# Fitting a minibinder to a Yersinia RNase A-like domain

The target is an RNase A-like domain-containing protein from Yersinia pseudotuberculosis, possibly just one domain of it: MKPGGHTIDKHVSKSPEDLIKRFASSPNMKVSTSFTNLRLAEESISDALRYNTEWIKVWAASSTRTASPFVINHSMGRVIGYGVRRGEQAVTKLTKFRVVIRFEAFHGKPYYILTAYPTF

The starting design is a 75-residue minibinder: MLEEFKERVRELLRRYKRGGITEDELMSELDDLAEEYGMDFQAMYNVFMEVVREVFKDKKEIRKLEAAFFEYFPE

In silico complex, binder last:
């Protein structure tokens, strides 16, 4: 989790107030999300990578592997975080998330985690 | 005008590099520029990353900016 750890921090254990406050500094941002905590973020990312092992191998062997990152959209089938849409007060519980990985040899794997965050 | 859009993005990233705007301001202005020039998401991403790699040599900064792009435009 290390390469994405400090980047992912914006999306881990943030309060609903923190999520809403993010919109004030980010005028075009449409959604703000957070994993409930680091443990759930790590579990979610691990599950997504494990589930997609074969797709990651196909991507890592492709001629476009260094041109674009690989985007994984995944669901744990249970609540792993929450989000707020700009202009709405309601906090939505989220089961889906995205993991973005880049091709680069890292800790014995052909990729590192660029970022991850819950999605609507 | 792809070349004009790219030049505008270049100036924007140089302002960011100089500390003249924050990361969130950078992404917001990028979005506004893409709309102004009629760039779809893929064109915006491609030009953004081309210019990021031109302006920054540090791999860690390039990775940070790419991550921020995806986090700011999650849809």
């Amino acid at each position: 989790m290390k390469p994405g750890g400090h980047t992912i921090d914006k999306h881990v254990s943030k309060s609903p107030e923190d999520l809403i406050k993010r919109f004030a500094s980010s005028p075009n941002m449409k959604v703000s999300t957070s994993f409930t905590n680091l443990r759930l973020a790590e579990e979610s990312i691990s599950d997504a990578l494990r589930y997609n092992t074969e797709w990651i191998k196909v991507w890592a062997a492709s001629s476009t592997r260094t041109a674009s990152p690989f985007v994984i959209n995944h669901s744990m089938g249970r609540v792993i975080g929450y989000g707020v849409r700009r202009g709405e007060q309601a906090v939505t519980k989220l089961t889906k998330f995205r993991v973005v990985i880049r091709f680069e040899a890292f800790h014995g794997k052909p990729y590192y985690i660029l970022t991850a965050y819950p999605t609507f | 005008m792809l070349e004009e859009f790219k030049e505008r993005v270049r100036e924007l990233l140089r302002r960011y590099k100089r500390g003249g705007i924050t990361e969130d301001e950078l992404m917001s202005e990028l979005d506004d520029l893409a709309e102004e020039y009629g760039m779809d998401f893929q064109a915006m991403y491609n030009v953004f990353m081309e210019v990021v790699r031109e302006v920054f040599k540090d791999k860690k900064e390039i990775r940070k900016l790419e991550a921020a792009f995806f986090e700011y435009f999650p849809e």

The site spans the target's helical residues H6, K10 and R22, a loop from S26 to M29, and strands carrying R102, L114 and Y117. The binder faces it mainly with helices 2 and 4.

All structures and binding effects here come from prediction, not from laboratory measurement. Each mutant is compared with the parent, the best design so far. Edited residues are always the binder's, and the partners they touch are the target's.

## The target's loop and its flanks

S28D+Y72F changes S28 in helix 2, which hydrogen-bonds to target N28, and Y72 in helix 4, which bonds to the loop's backbone. The predicted interface binds about the same. D28 adds backbone hydrogen bonds while F72, lacking a hydroxyl, loses them, so the effects may cancel.

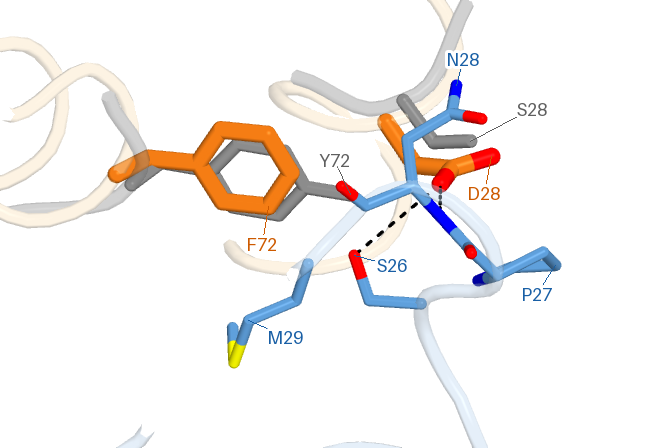
S28D+Y72F beside target S26 to M29, with old side chains gray, new ones orange and target residues blue. Throughout, dashed lines are the polar contacts of just the one model drawn; the discussion ignores those that don't recur across predictions.

S28T+R63H alters the same serine and R63 in helix 4, which forms a salt bridge with target E104. Modelled binding moves neither up nor down. T28 touches only P27, and H63 hydrogen-bonds to E104, suggesting that this salt bridge is dispensable.

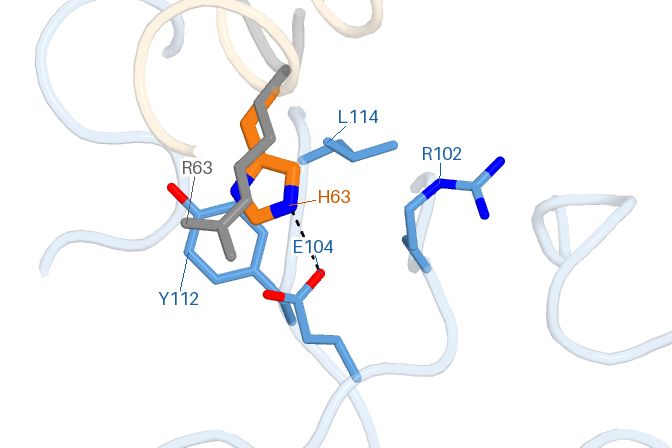
R63H beside target E104, Y112 and L114.

E25P+S28D+K64D combines the loop-facing aspartate with edits at two positions that have no steady partner. The predicted effect is favorable, and this becomes the parent. D28 bonds to target S26 and N28, P25 grazes S25, and D64 rests on H6. Binder E23 also reaches H6, and D24 pairs with K10. Removing a lysine may suit this basic patch, though no edit is isolated.

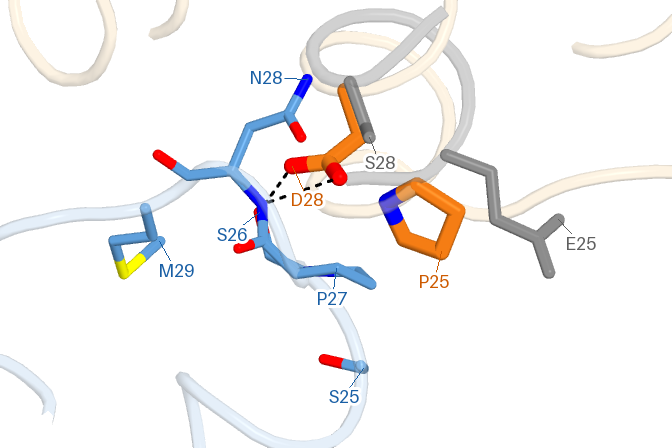
S28D+E25P along target S25 to M29.

## The basic patch and the strands

D24H+R63F+D64P replaces D24, salt-bridged to target K10 and R22, along with R63 on Y112 and D64 on H6. This binder is a weaker predicted hit than the parent. F63 spreads over the strands, but H24 only bonds to S26 and P64 leaves H6. Lost charge pairing is a likely cause.

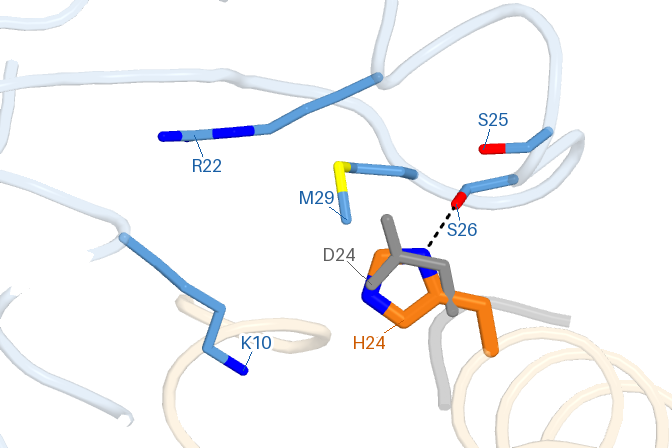
D24H near target K10, R22 and S26.

D24W+D64R again removes the acids facing target K10, R22 and H6. Modelled in complex, it appears to be a weaker binder. W24 lies against K10 and M29, while R64 finds no lasting partner. Bulk seems a poor substitute for negative charge here.

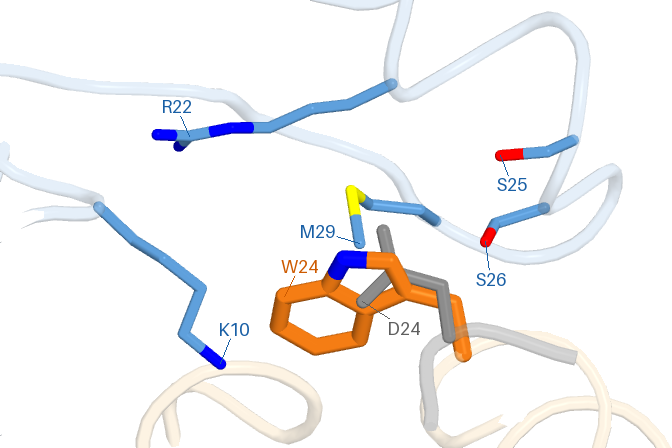
D24W near target K10, R22 and M29.

Y45K+R63W+E71Q edits Y45 in helix 3, which touches target S68 and R102, R63 on Y112, and E71 in helix 4, which bonds to H6 and T115. The computed interface binds worse. W63 and Q71 both make broad contact, but K45 makes none that lasts. The shift toward positive charge may be unwelcome on this basic surface.

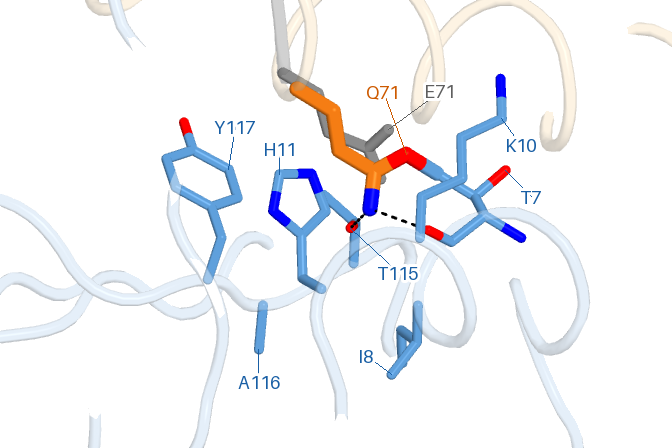
E71Q among target T7, H11, T115 and Y117.

D24S+A67I+Y72L changes the acid paired with target K10 and R22, helix 4's A67 on L114, and Y72 on M29. Predicted binding drops steeply. No reliable placement emerges, so new contacts cannot be read. Lost salt bridges and crowding at position 67 are both plausible.

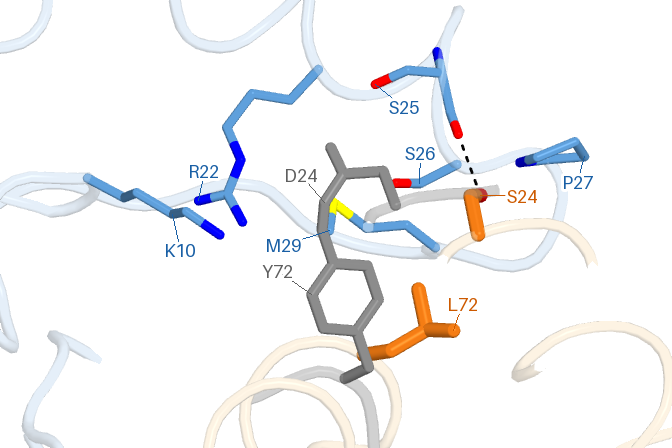
D24S+Y72L near target K10, R22 and M29.

D32N+E66D+A67E alters D32 in helix 2, bonded to target N28, E66 in helix 4, salt-bridged to R102, and A67 on L114. The computed effect is severely detrimental. The binder's position becomes uncertain. A shorter acid may struggle to reach R102, and a charge against hydrophobic L114 could be costly.

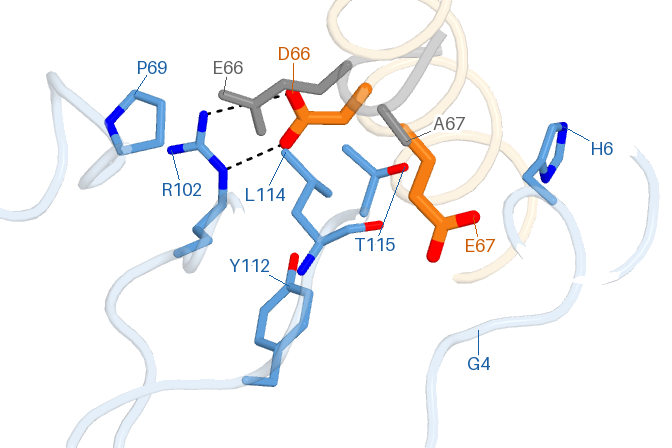
A67E+E66D near target H6, R102 and L114.

## The rim around target P69

Y45W+R63F puts new aromatic rings where Y45 meets target S68 and R102 and where R63 meets Y112. The result is a predicted hit comparable to the parent. W45 covers target A67 to P69, and F63 spans the strands. Extra contact here apparently adds little.

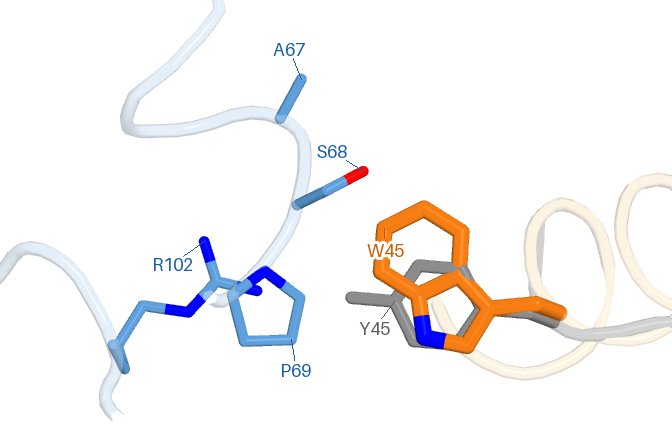
Y45W beside target A67, S68, P69 and R102.

E35K+Y45H+Y72Q changes E35, unpartnered in helix 2, and the tyrosines touching target R102 and M29. In the modelled complex it looks like a stronger binder, and it becomes the parent. All three new side chains only brush the target, while binder P25 settles onto S25. These contacts do not explain the gain.

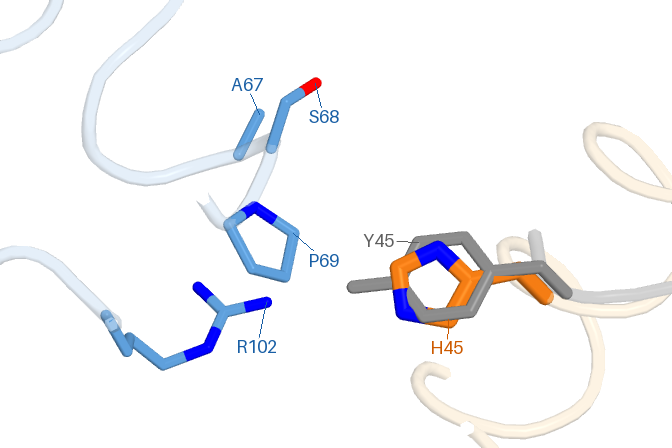
Y45H beside target A67, P69 and R102.

## Target H6 and the face under helix 4

E23K+D24A+A67D replaces helix 2's E23, which meets target H6 and K10, D24, paired with K10 and R22, and A67 on L114. The interface is predicted to bind far worse. There is no dependable structure to inspect, but K23 could repel K10, and D67 would put charge against a leucine.

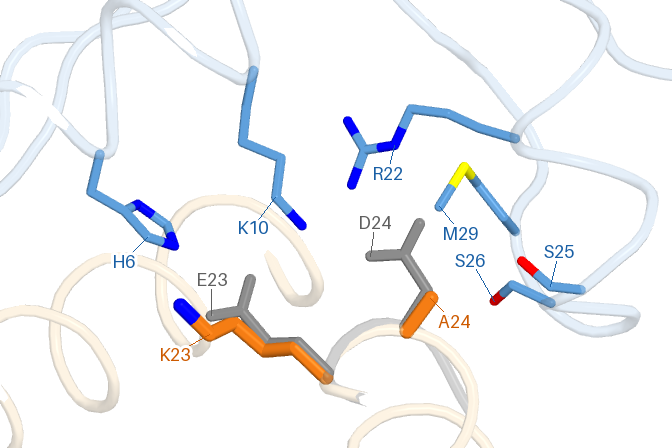
D24A+E23K laid onto the parent's pose, near target H6, K10 and R22.

F70M+Q72M edits helix 4's F70, nestled against target P69, V100 and L114, and Q72, which skims the loop. Computed binding moves upward, making this the parent. M70 leaves L114 but keeps P69, V100 and the backbone bond to Y117, while M72 leans on N28. Flexible methionines may let the helix seat better, though either edit could be responsible.

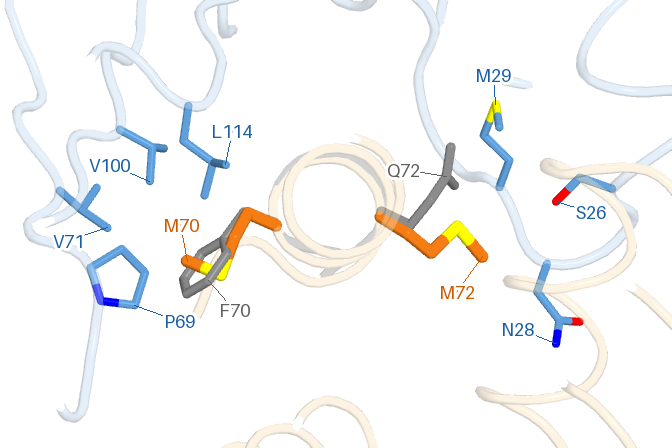
F70M+Q72M with target N28, P69, V100 and L114.

D32N+E66Y removes the acids that meet target N28 and R102. The predicted effect is detrimental. N32 keeps its hydrogen bond, while Y66 still touches R102 and L114 but cannot form a salt bridge. That loss may matter, as may binder M70 losing its backbone bond to Y117.

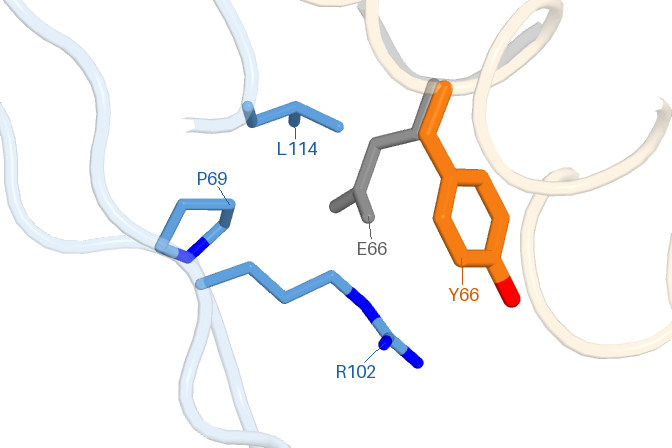
E66Y beside target P69, R102 and L114.

A67Y+A68L+E71L enlarges two helix 4 alanines near target H6 and replaces the glutamate bonded to H6, H11 and T115. This is a far weaker predicted hit than the parent. It has no trustworthy bound arrangement. Bulky groups probably crowd the contact, and a leucine side chain cannot supply hydrogen bonds.

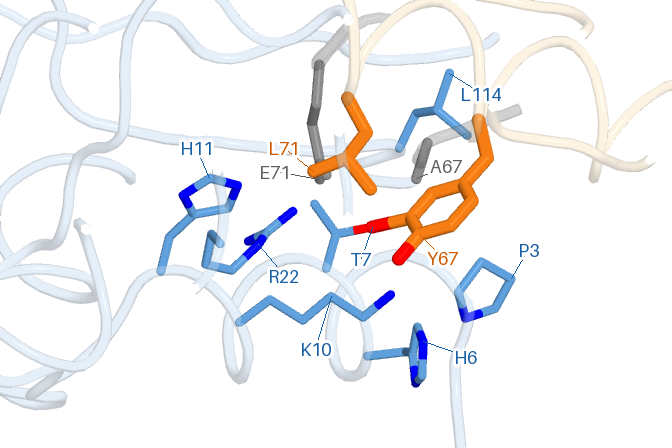
E71L+A67Y near target H6, H11 and L114.

## Polar contacts along helix 2 and the tail

P25F+D31Q+P74E changes P25 on target S25, D31 bonded to N28, and the tail's P74, which has a backbone bond to R98. The modelled complex suggests a weaker binder. E74 gains a salt bridge to R98, but F25 hardly reaches S25, Q31 loses its hydrogen bond, and binder M70 loses its bond to Y117. Those losses may outweigh the new pair.

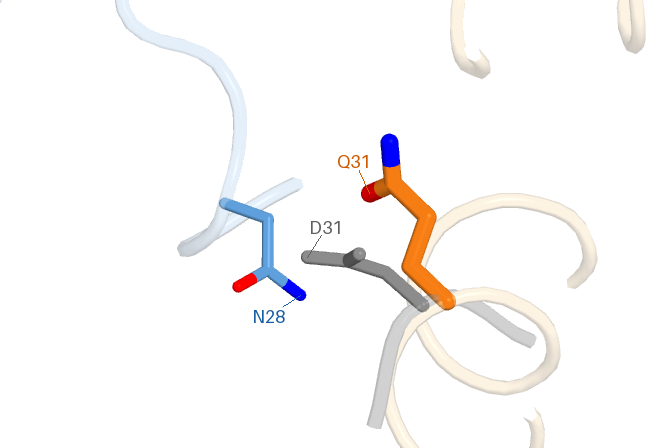
D31Q beside target N28.

D24Y+A68S replaces the partner of target K10 and R22 and an alanine that grazes H6. The predicted interface binds worse. Y24 lies along R22 and the loop, and S68 bonds to K10, which apparently does not repay the missing salt bridges.

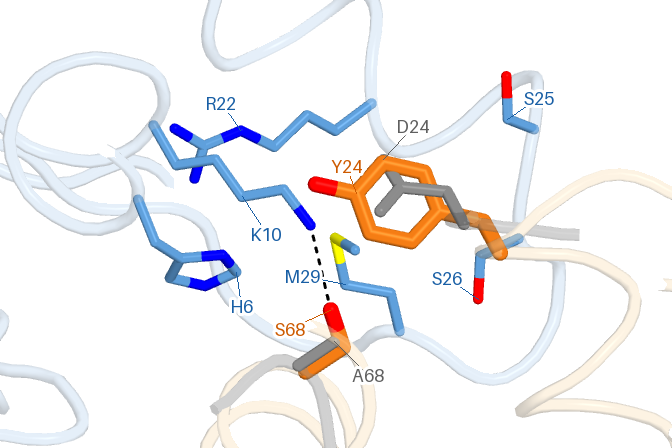
D24Y+A68S near target H6, K10, R22 and S26.

E23Q+R53M+A68N edits E23, salt-bridged to target K10, helix 3's R53, near the like-charged R102, and A68 beside H6. Modelled binding moves downward. M53 removes the charge conflict and N68 touches H6, but Q23 loses its bonds to K10 and H6, the likeliest cost.

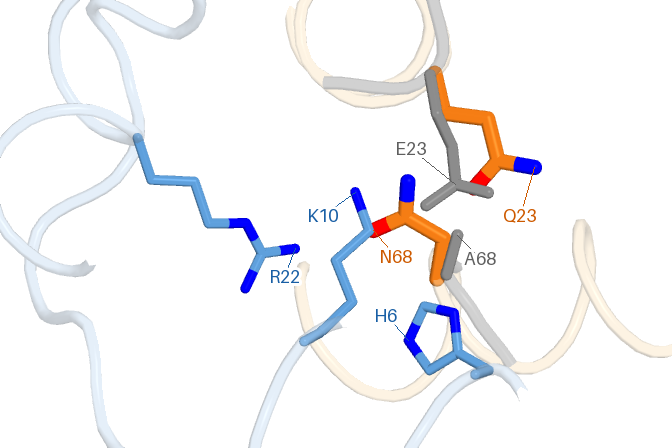
E23Q+A68N near target H6, K10 and R22.

D24S+E71K+P74K changes the acid facing target K10 and R22, the acid bonded to H6, H11 and T115, and the proline at R98. The computed effect is strongly detrimental. The binder cannot be placed with confidence, perhaps because it now offers lysines and fewer acids to a basic surface.

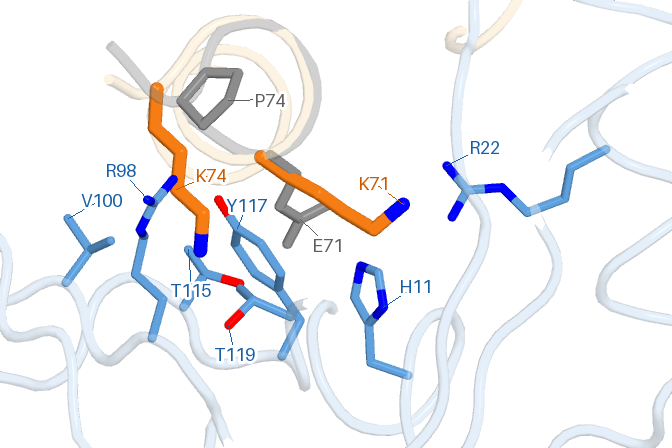
E71K+P74K laid onto the parent's pose, near target H11, R98 and T115.

E23K+D24N+D28N strips helix 2 of the acids meeting target K10, R22 and S26. The mutant is a far weaker predicted hit. Both new asparagines hydrogen-bond around the loop, but K23 has no stable partner and the salt bridges to K10 and R22 vanish. Hydrogen bonds alone seem insufficient here.

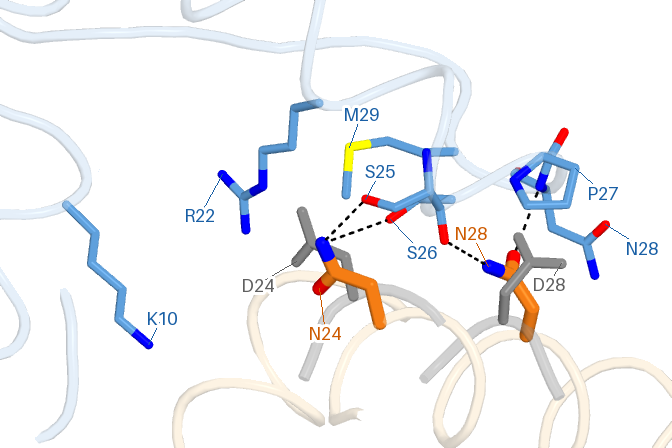
D28N+D24N with target K10, R22 and S25 to M29.

## What this target wants

The best design is the parent produced by F70M+Q72M: MLEEFKERVRELLRRYKRGGITEDPLMDELDDLAKEYGMDFQAMHNVFMEVVREVFKDKKEIRDLEAAFMEMFPE

Relative to the start it carries E25P+S28D+E35K+Y45H+K64D+F70M+Y72M, and it is predicted to bind far better.

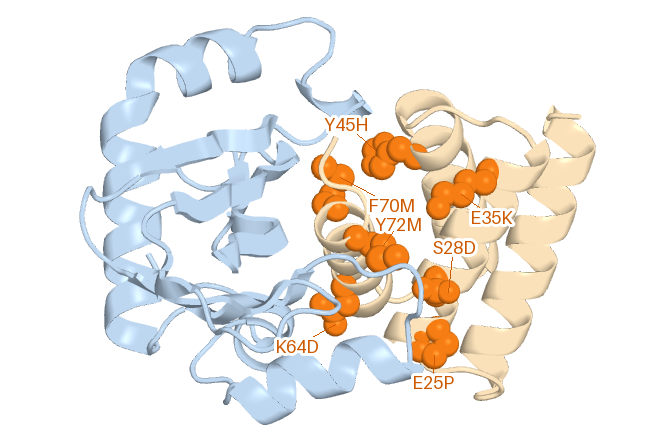
The whole final complex, with the target pale blue, the binder pale orange and side chains that differ from the start as orange spheres.

On helix 2, the predictions favor acids at binder positions 23 and 24, facing target K10 and R22, with D28, D31 and D32 hydrogen-bonding to the loop. Every mutant that replaces D24 fares worse, although each carries other edits too.

On helix 4, they favor E66 against target R102, a small A67 against L114, and E71 bonded to H6, H11 and T115. A hydrophobic side chain at binder position 70 suits target P69 and V100, with methionines at 70 and 72 the best pairing tried. Binder positions 45 and 63 seem more tolerant.

The predictions argue against neutralizing or reversing the key acids, putting bulk or charge at position 67, and trading a salt bridge for a larger ring, even when that ring touches more of the target.